The target was a DUF2383 domain-containing protein from an unclassified Pelagicoccus.

Target sequence: MNTINPQKELASQLETLVSHVNDSIKGFEKAAEKSSKTPDVDSHQFLAMKSARENHAIALNSRLQCIGEDWKSDGSIKGAAHRALISVKDLFTDSNSSEAICEEALRGESKLLEYVDETLSKLDAIDPETRKAIADLKGDIVNNRAELKRACGK

Starting binder: SEERRIAARGHEAMSVAYLKTGDYAAAARELIELMEYVPEEDKPLFQEDTDEYVRLLRERAAQ

The two are predicted to dock like this:
């Protein structure tokens, strides 16, 4: 849909981005659960990433409310399908190695970074407060990717 | 819609719960129900894995 109304476009893009952020929170929860069942993986890393991401979701939802939109607490249907299939896959694969859990988390963060960059590419003008919230989210994603790349490589 | 997203999340949650309790036939049914909510344009992303895992879950339930 091609719109020329900047506020409607911002609301649409921000709602979509928030749904992906909510999926990433569920992704960290799953990673923490898998880590608790894997002897050589520390689940606290993923719980810390989840908690930080929840704060970013709050900041973005506050921006949604400021432009007259409802708070969005649900993820996407595609995210739910993906997580359900991973849960079944885990039943039929005998190892959840630290590398496998880390690679899945890294994939999730890399995908969310793509959504963030896509969101930014579609918005010509963003108020300073919303820009900061998206930039803070992007910084969190970049830091997580760097941390996960070290964990995966080790 | 929000109602569809909530329903899909419910099926995800139930499939995980059935997996944890070993009710693999019920887990397979919940996975099938979840896939009915996936938009048609996204279904190809999941179709082969869903078909395979439903088959494997039903096979394990028969053991």
């Amino acid at each position: 849909m091609n719109t020329i109304n900047p506020q409607k476009e911002l609301a649409s893009q921000l709602e979509t981005l928030v749904s992906h952020v909510n999926d990433s929170i569920k992704g960290f929860e799953k990673a923490a659960e898998k880590s608790s069942k894997t002897p050589d993986v520390d689940s606290h890393q993923f719980l810390a990433m989840k908690s930080a991401r929840e704060n970013h979701a709050i900041a973005l939802n506050s921006r949604l409310q400021c432009i007259g939109e409802d708070w969005k607490s649900d993820g996407s249907i595609k995210g739910a399908a993906h997580r359900a299939l991973i849960s079944v896959k885990d039943l039929f694969t005998d190892s959840n190695s630290s590398e496998a859990i880390c690679e899945e988390a890294l994939r999730g963060e890399s995908k969310l970074l793509e959504y963030v960059d896509e969101t930014l590419s579609k918005l010509d003008a963003i108020d300073p407060e919303t820009r900061k919230a998206i930039a803070d989210l992007k910084g969190d994603i970049v830091n997580n990717r760097a941390e996960l790349k070290r964990a995966c490589g080790k | 819609s929000e109602e569809r997203r909530i329903a899909a999340r419910g099926h995800e949650a139930m499939s995980v719960a059935y997996l944890k309790t070993g009710d693999y036939a019920a887990a397979a049914r919940e996975l099938i129900e979840l896939m009915e909510y996936v938009p048609e344009e996204d279904k190809p992303l999941f179709q082969e894995d869903t078909d395979e895992y439903v088959r494997l879950l039903r096979e394990r339930a028969a053991q």

All structures and binding effects here are model predictions, and experiments might show something different.

The first mutant, Y53A, ranked about level with the starting design, which stayed as the working design. Tyr53, in the binder's third helix, had rested against the target's Val88 and Lys89. Alanine kept only Val88, while binder Asp49 picked up a contact with target Leu85. The ring appeared dispensable, or else the new contact made up for it.

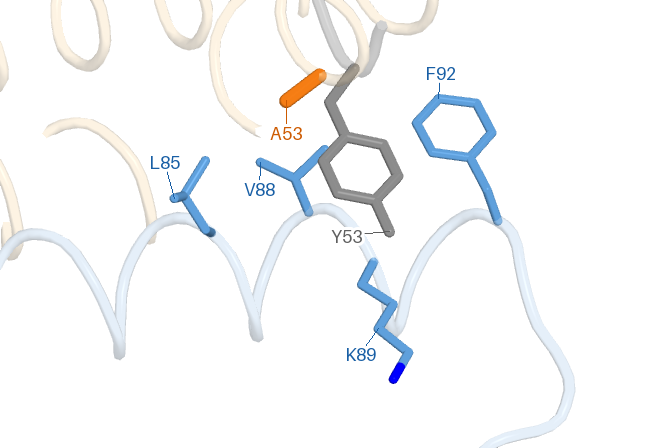
Y53A, with the old side chain in gray, the new one in orange, and target Leu85, Val88, Lys89 and Phe92 in blue. Here and below, any dashes link polar atoms that lie close in one sampled model; the description keeps to bonds found in a majority of the models.

F46Y/L57V came out far behind in the prediction. Both positions lie in helix 3, where Phe46 had nestled among the target's Lys78, Ala81, His82 and Leu85, and Leu57 had met its Val88 and Phe92. The mutant could not be placed reliably on the target, leaving no new contacts to read. Burying a tyrosine hydroxyl can be costly, but this pair alone could not assign the blame.

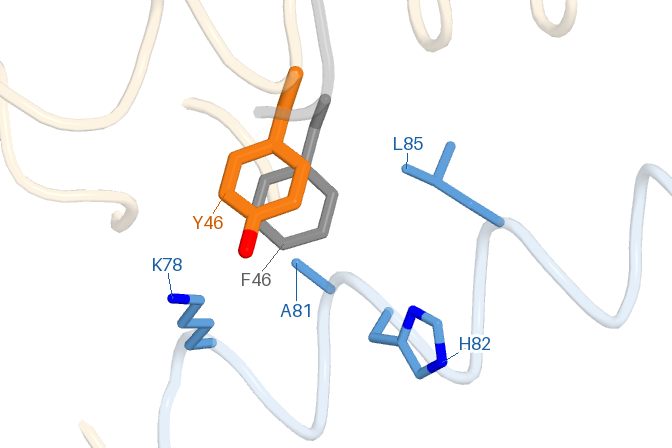
F46Y beside target Lys78, Ala81, His82 and Leu85.

L57V on its own ranked lower than the working design. Valine still reached the target's Val88 and Phe92, so the contacts did not explain the drop, though a shorter, beta-branched side chain may fit less snugly and suits a helix less well. The milder loss suggested that F46Y had added to the damage in the double mutant.

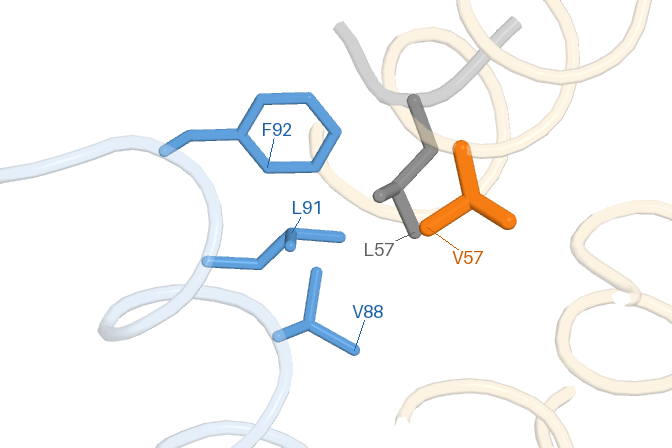
L57V beside target Val88, Leu91 and Phe92.

L34E, in helix 2, was a predicted loss. Leucine had covered the target's Ala80 and Ala81. Glutamate stayed against Ala81 and hydrogen-bonded to its backbone, but let go of Ala80. That bond probably could not repay the cost of pulling a charge out of water onto a nonpolar patch.

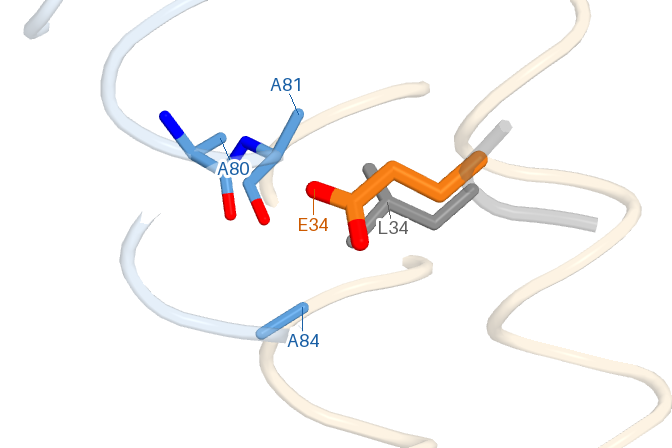
L34E with target Ala80, Ala81 and Ala84.

L19W, in helix 1, was expected to hurt binding. Leu19 had sat against the target's Ser87 and Val88, and with tryptophan there was no trustworthy arrangement of the complex. The indole may simply have been too bulky for that spot.

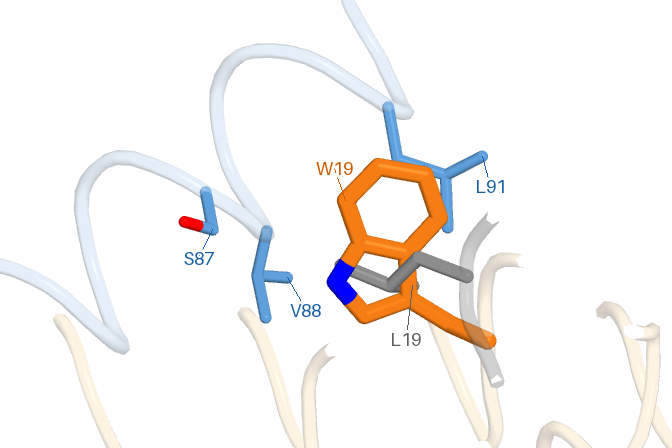
L19W near target Ser87, Val88 and Leu91.

R5N/L45E came out ahead in the prediction and became the working design. In helix 1, Arg5 had leaned on the target's Asp74 and Ile77 while holding a positive charge near its Lys72. Asparagine removed that likely repulsion and only brushed the region. In helix 3, Leu45 had hardly reached target Lys78, whereas glutamate formed a salt bridge with it. The bridge from binder Lys20 to target Glu33 disappeared. Both mutations plausibly improved the charge match, but neither was tested alone.

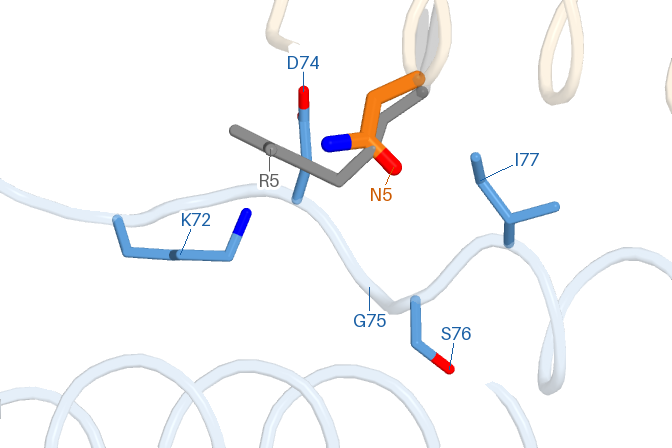
R5N with target Lys72, Asp74, Gly75, Ser76 and Ile77.

N5L made no real difference to the ranking, so Asn5 stayed. Leucine settled against the target's Asp74, Ser76 and Ile77, where asparagine had made only glancing contacts. Extra nonpolar contact with this largely polar stretch seemed to be worth little.

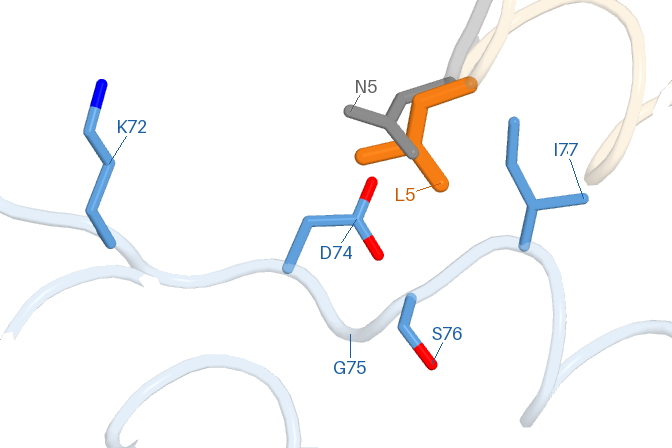
N5L with target Lys72, Asp74, Gly75, Ser76 and Ile77.

With E12D, in helix 1, the design ranked lower. Glu12 had lain against the target's Ala80 and Arg83 and formed a salt bridge with the arginine. Aspartate kept only Ala80, and binder Leu34 lost its own contact with that alanine. The charge was unchanged, so the likely problem was reach, aspartate being one methylene shorter.

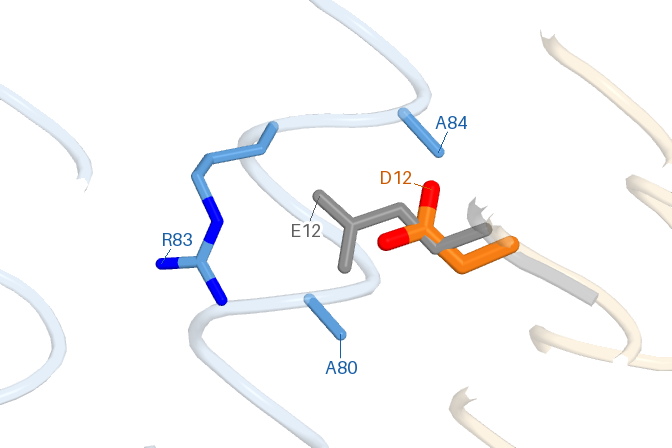
E12D facing target Ala80, Arg83 and Ala84.

R9F, in helix 1, gave a predicted gain and was carried forward. Arg9 had formed a salt bridge with target Asp74, but also sat near the like charge of target Lys26. Phenylalanine gave up the bridge and spread over the target's Asp74, Gly75, Ser76 and Ala80. Relief from repulsion, broader packing or both apparently outweighed the lost ion pair.

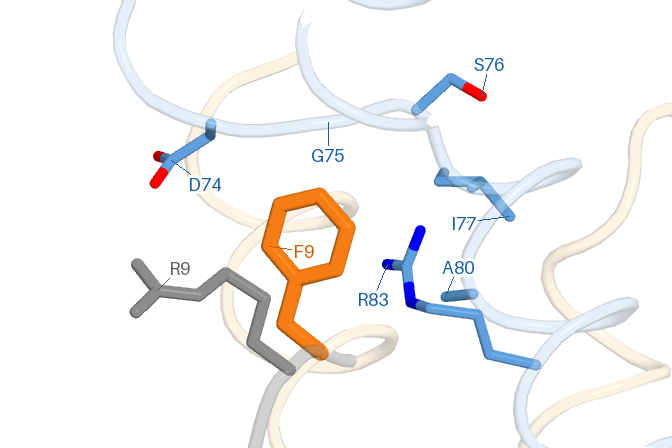
R9F among target Asp74, Gly75, Ser76, Ile77, Ala80 and Arg83.

L57T fell behind the working design in the prediction. Threonine only grazed the target's Val88 and Phe92, which leucine had packed against, and a new contact between binder Tyr53 and target Leu85 did not compensate. Together with the valine result, this suggested that the hydrophobic patch was better served by leucine's length and shape than by a short, beta-branched residue.

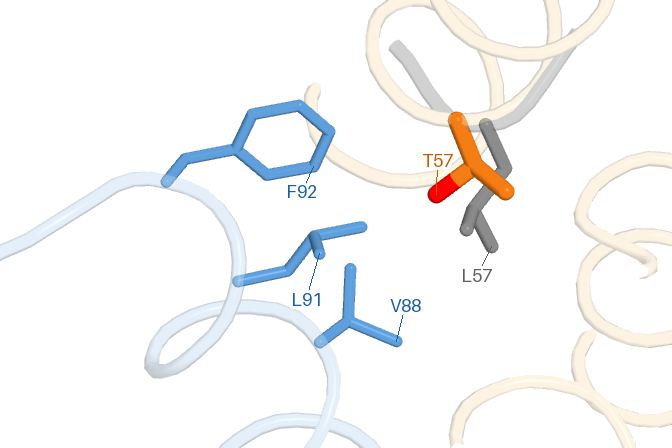
L57T beside target Val88, Leu91 and Phe92.

S15N, in helix 1, left the prediction essentially unchanged and was not kept. Serine had just skimmed target Ala84, and asparagine did the same to Ala84 and Val88. Neither polar side chain appeared engaged enough to matter.

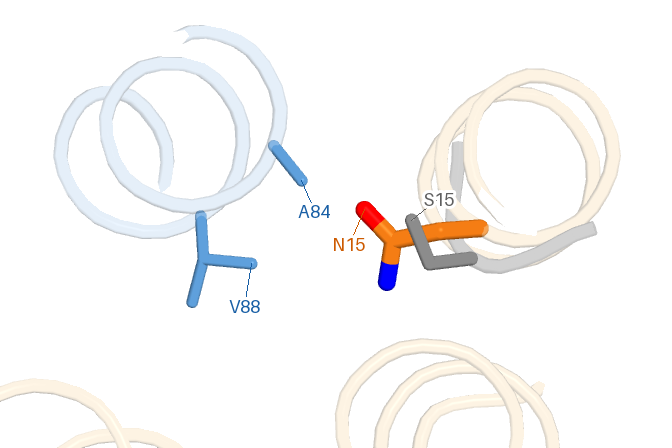
S15N near target Ala84 and Val88.

V16L ranked about the same as the working design, which kept its valine. Both residues at this helix 1 position made only marginal contact with target Ser87, so the extra carbon found nothing new to cover.

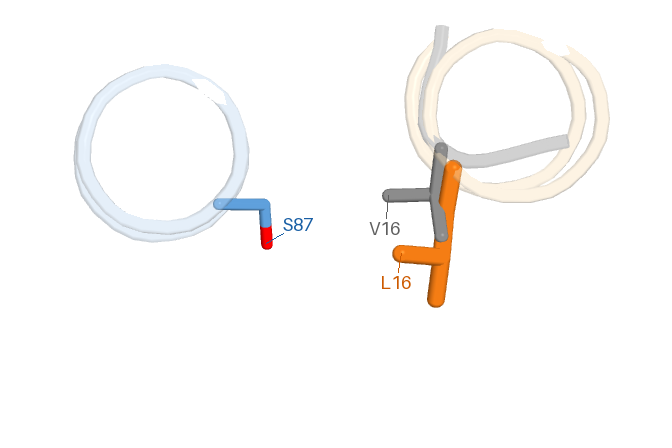
V16L near target Ser87.

For L34N, the prediction was a loss. Leucine's packing against the target's Ala80 and Ala81 gave way to faint contacts with those residues and Ala84. Binder Met35 also came away from target Ala81 and Leu85, although binder Leu31 gained target Ala84. With a charged and a neutral polar replacement both ranking lower, this alanine-rich surface seemed to call for a hydrophobic partner.

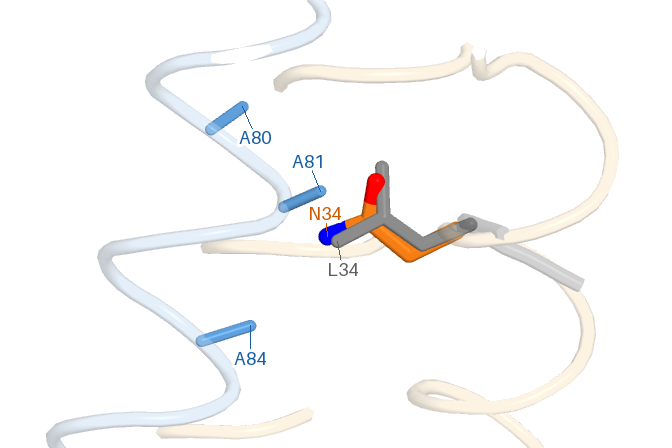
L34N with target Ala80, Ala81 and Ala84.

E12F ranked far lower. The ring touched the target's Ala80 and Arg83, as glutamate had, and added Ala84, but it could not form the salt bridge to Arg83. Binder Leu34 again lost target Ala80. As with aspartate, the missing ion pair was a likely cause, and additional packing was no substitute.

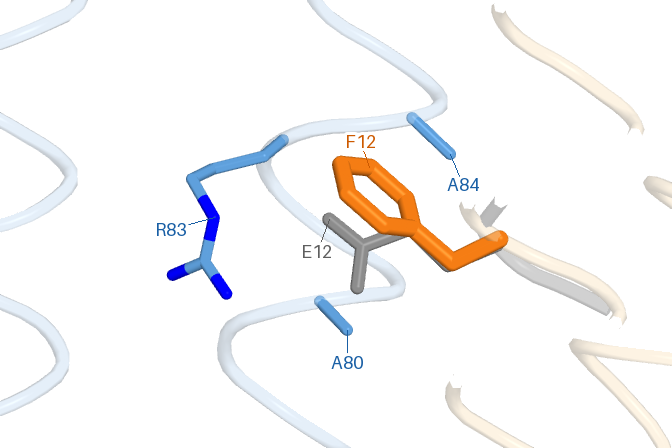
E12F facing target Ala80, Arg83 and Ala84.

R60Q, near the end of helix 3, was neutral in the prediction and was not adopted. Arginine had lain across the target's Leu91 and Phe92, while glutamine held only Phe92. The Leu91 contact at this edge of the interface appeared to contribute little.

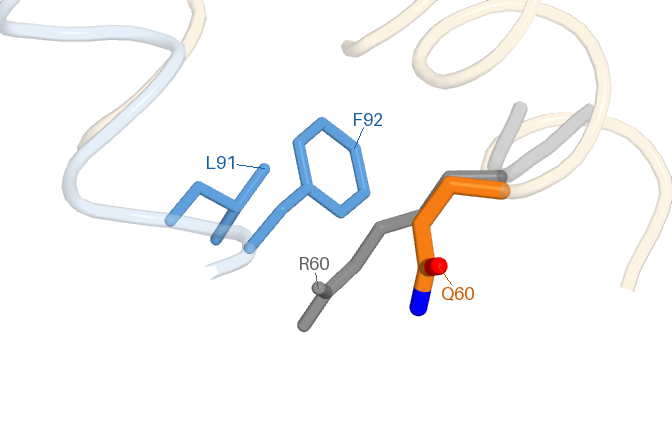
R60Q beside target Leu91 and Phe92.

N5L/V16L came out about even with the working design, and neither mutation was retained. Leu5 packed against target Ile77, where asparagine had only lightly touched Lys72 and Ile77, and Leu16 remained at the fringe of target Ser87. Two individually neutral mutations thus stayed neutral together, now with Phe9 in the binder.

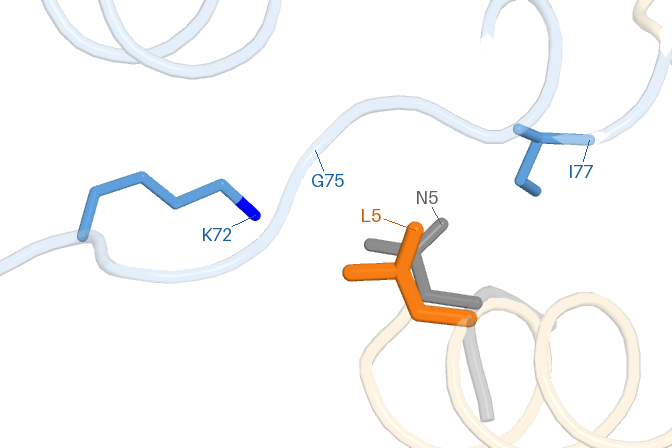
N5L with target Lys72, Gly75 and Ile77.

F9E was expected to help binding, and it joined the working design. Phenylalanine had covered the target's Asp74, Gly75, Ser76 and Ala80. Glutamate kept the Gly75 contact, hydrogen-bonded to that backbone and formed salt bridges with target Lys26 and Arg83, despite lying near the like charge of target Asp23. Binder Asn5 also engaged, packing against target Asp74 and hydrogen-bonding to it and to the Gly75 backbone. The ranking at position 9 had risen from positive to neutral to negative, suggesting that the target's nearby basic residues set the preference.

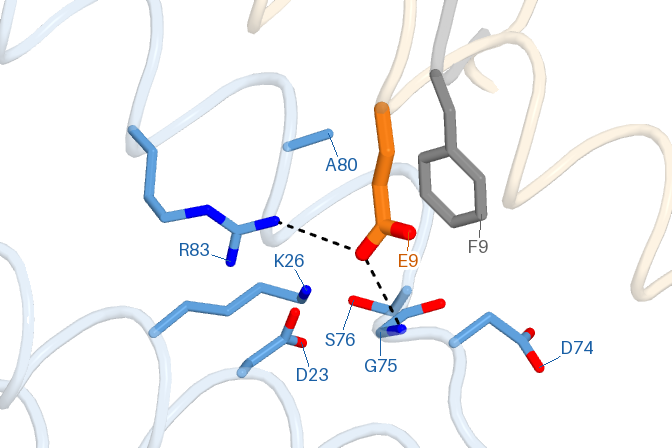
F9E among target Asp23, Lys26, Asp74, Gly75, Ser76, Ala80 and Arg83.

A8V/L56M came out behind in the prediction. Val8 in helix 1 still met target Ile77, and Met56 in helix 3 still met target Phe92. Binder Glu9 lost its packing against target Gly75 and lay near target Asp74 instead of Asp23, while binder Glu2 was no longer close to Asp74 and binder Tyr53 gained target Leu85. The larger valine might have disturbed its neighbor, or methionine might have fitted less well, but the two effects could not be separated.

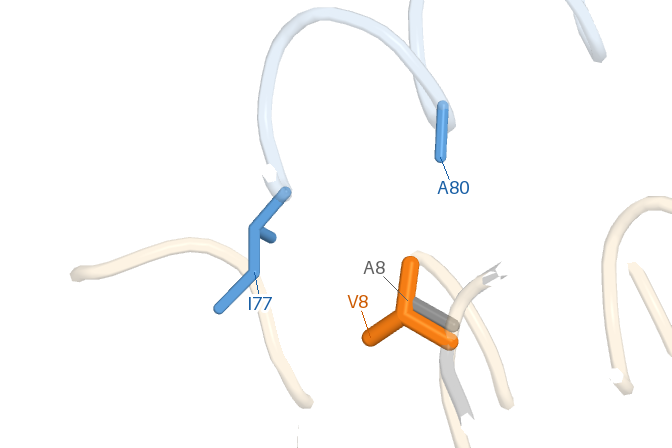
A8V beside target Ile77 and Ala80.

E12N produced a predicted loss. Glutamate had contacted the target's Ala80, Arg83 and Ala84, whereas asparagine kept only Ala84, hydrogen-bonding to its backbone. The salt bridge from this position to Arg83 was gone, as in the other replacements here. Binder Glu9 also lost its bridge to target Lys26 and its hydrogen bond to target Gly75, hinting that Glu12 helped hold the surrounding polar network in place.

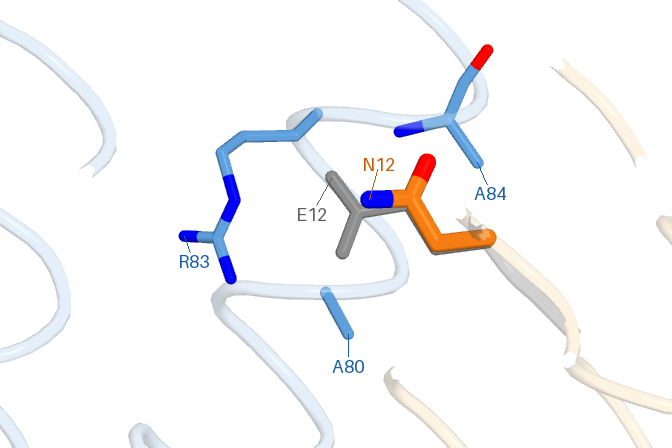
E12N facing target Ala80, Arg83 and Ala84.

The best design overall carried R5N/R9E/L45E relative to the starting binder. It ranked far higher than the start, and its interface was predicted with confidence.

Final binder: SEERNIAAEGHEAMSVAYLKTGDYAAAARELIELMEYVPEEDKPEFQEDTDEYVRLLRERAAQ

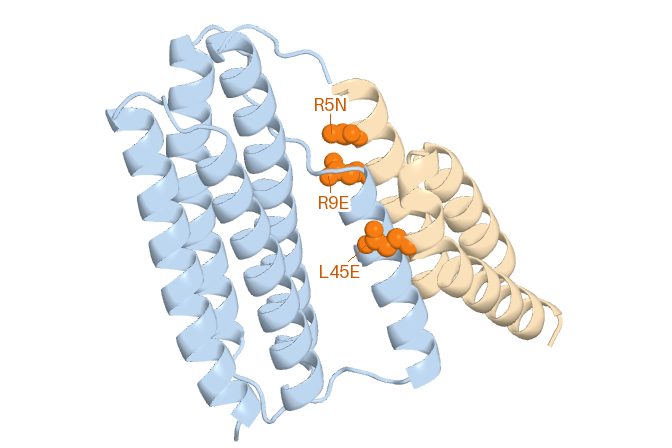
The whole final complex, with the target in pale blue, the binder in pale orange and the side chains changed by R5N/R9E/L45E as orange spheres.

Taken together, the predictions favored a binder that answered this target's basic residues with acidic ones. Glutamate was the best residue tried at binder position 12, opposite target Arg83, and at position 9, reaching target Lys26 and Arg83. Binder Glu45 joined Asp42 at target Lys78, although its benefit was seen only together with the removal of binder Arg5. Asparagine and leucine did equally well at position 5, but both comparisons came before Glu9 was in place.

Along the target's helix, the predictions favored hydrophobic side chains of the existing size: binder Leu34 on target Ala80 and Ala81, Leu19 on target Ser87 and Val88, Leu57 on target Val88 and Phe92, and probably Phe46 between target Lys78 and Leu85. Binder positions 15, 16, 53 and 60 tolerated the substitutions tried, without gain. The choices to avoid, by these predictions, were a polar residue at 34, a short beta-branched one at 57, tryptophan at 19, probably tyrosine at 46, the A8V/L56M pair, arginine at 9, and anything at 12 that gave up the salt bridge to target Arg83.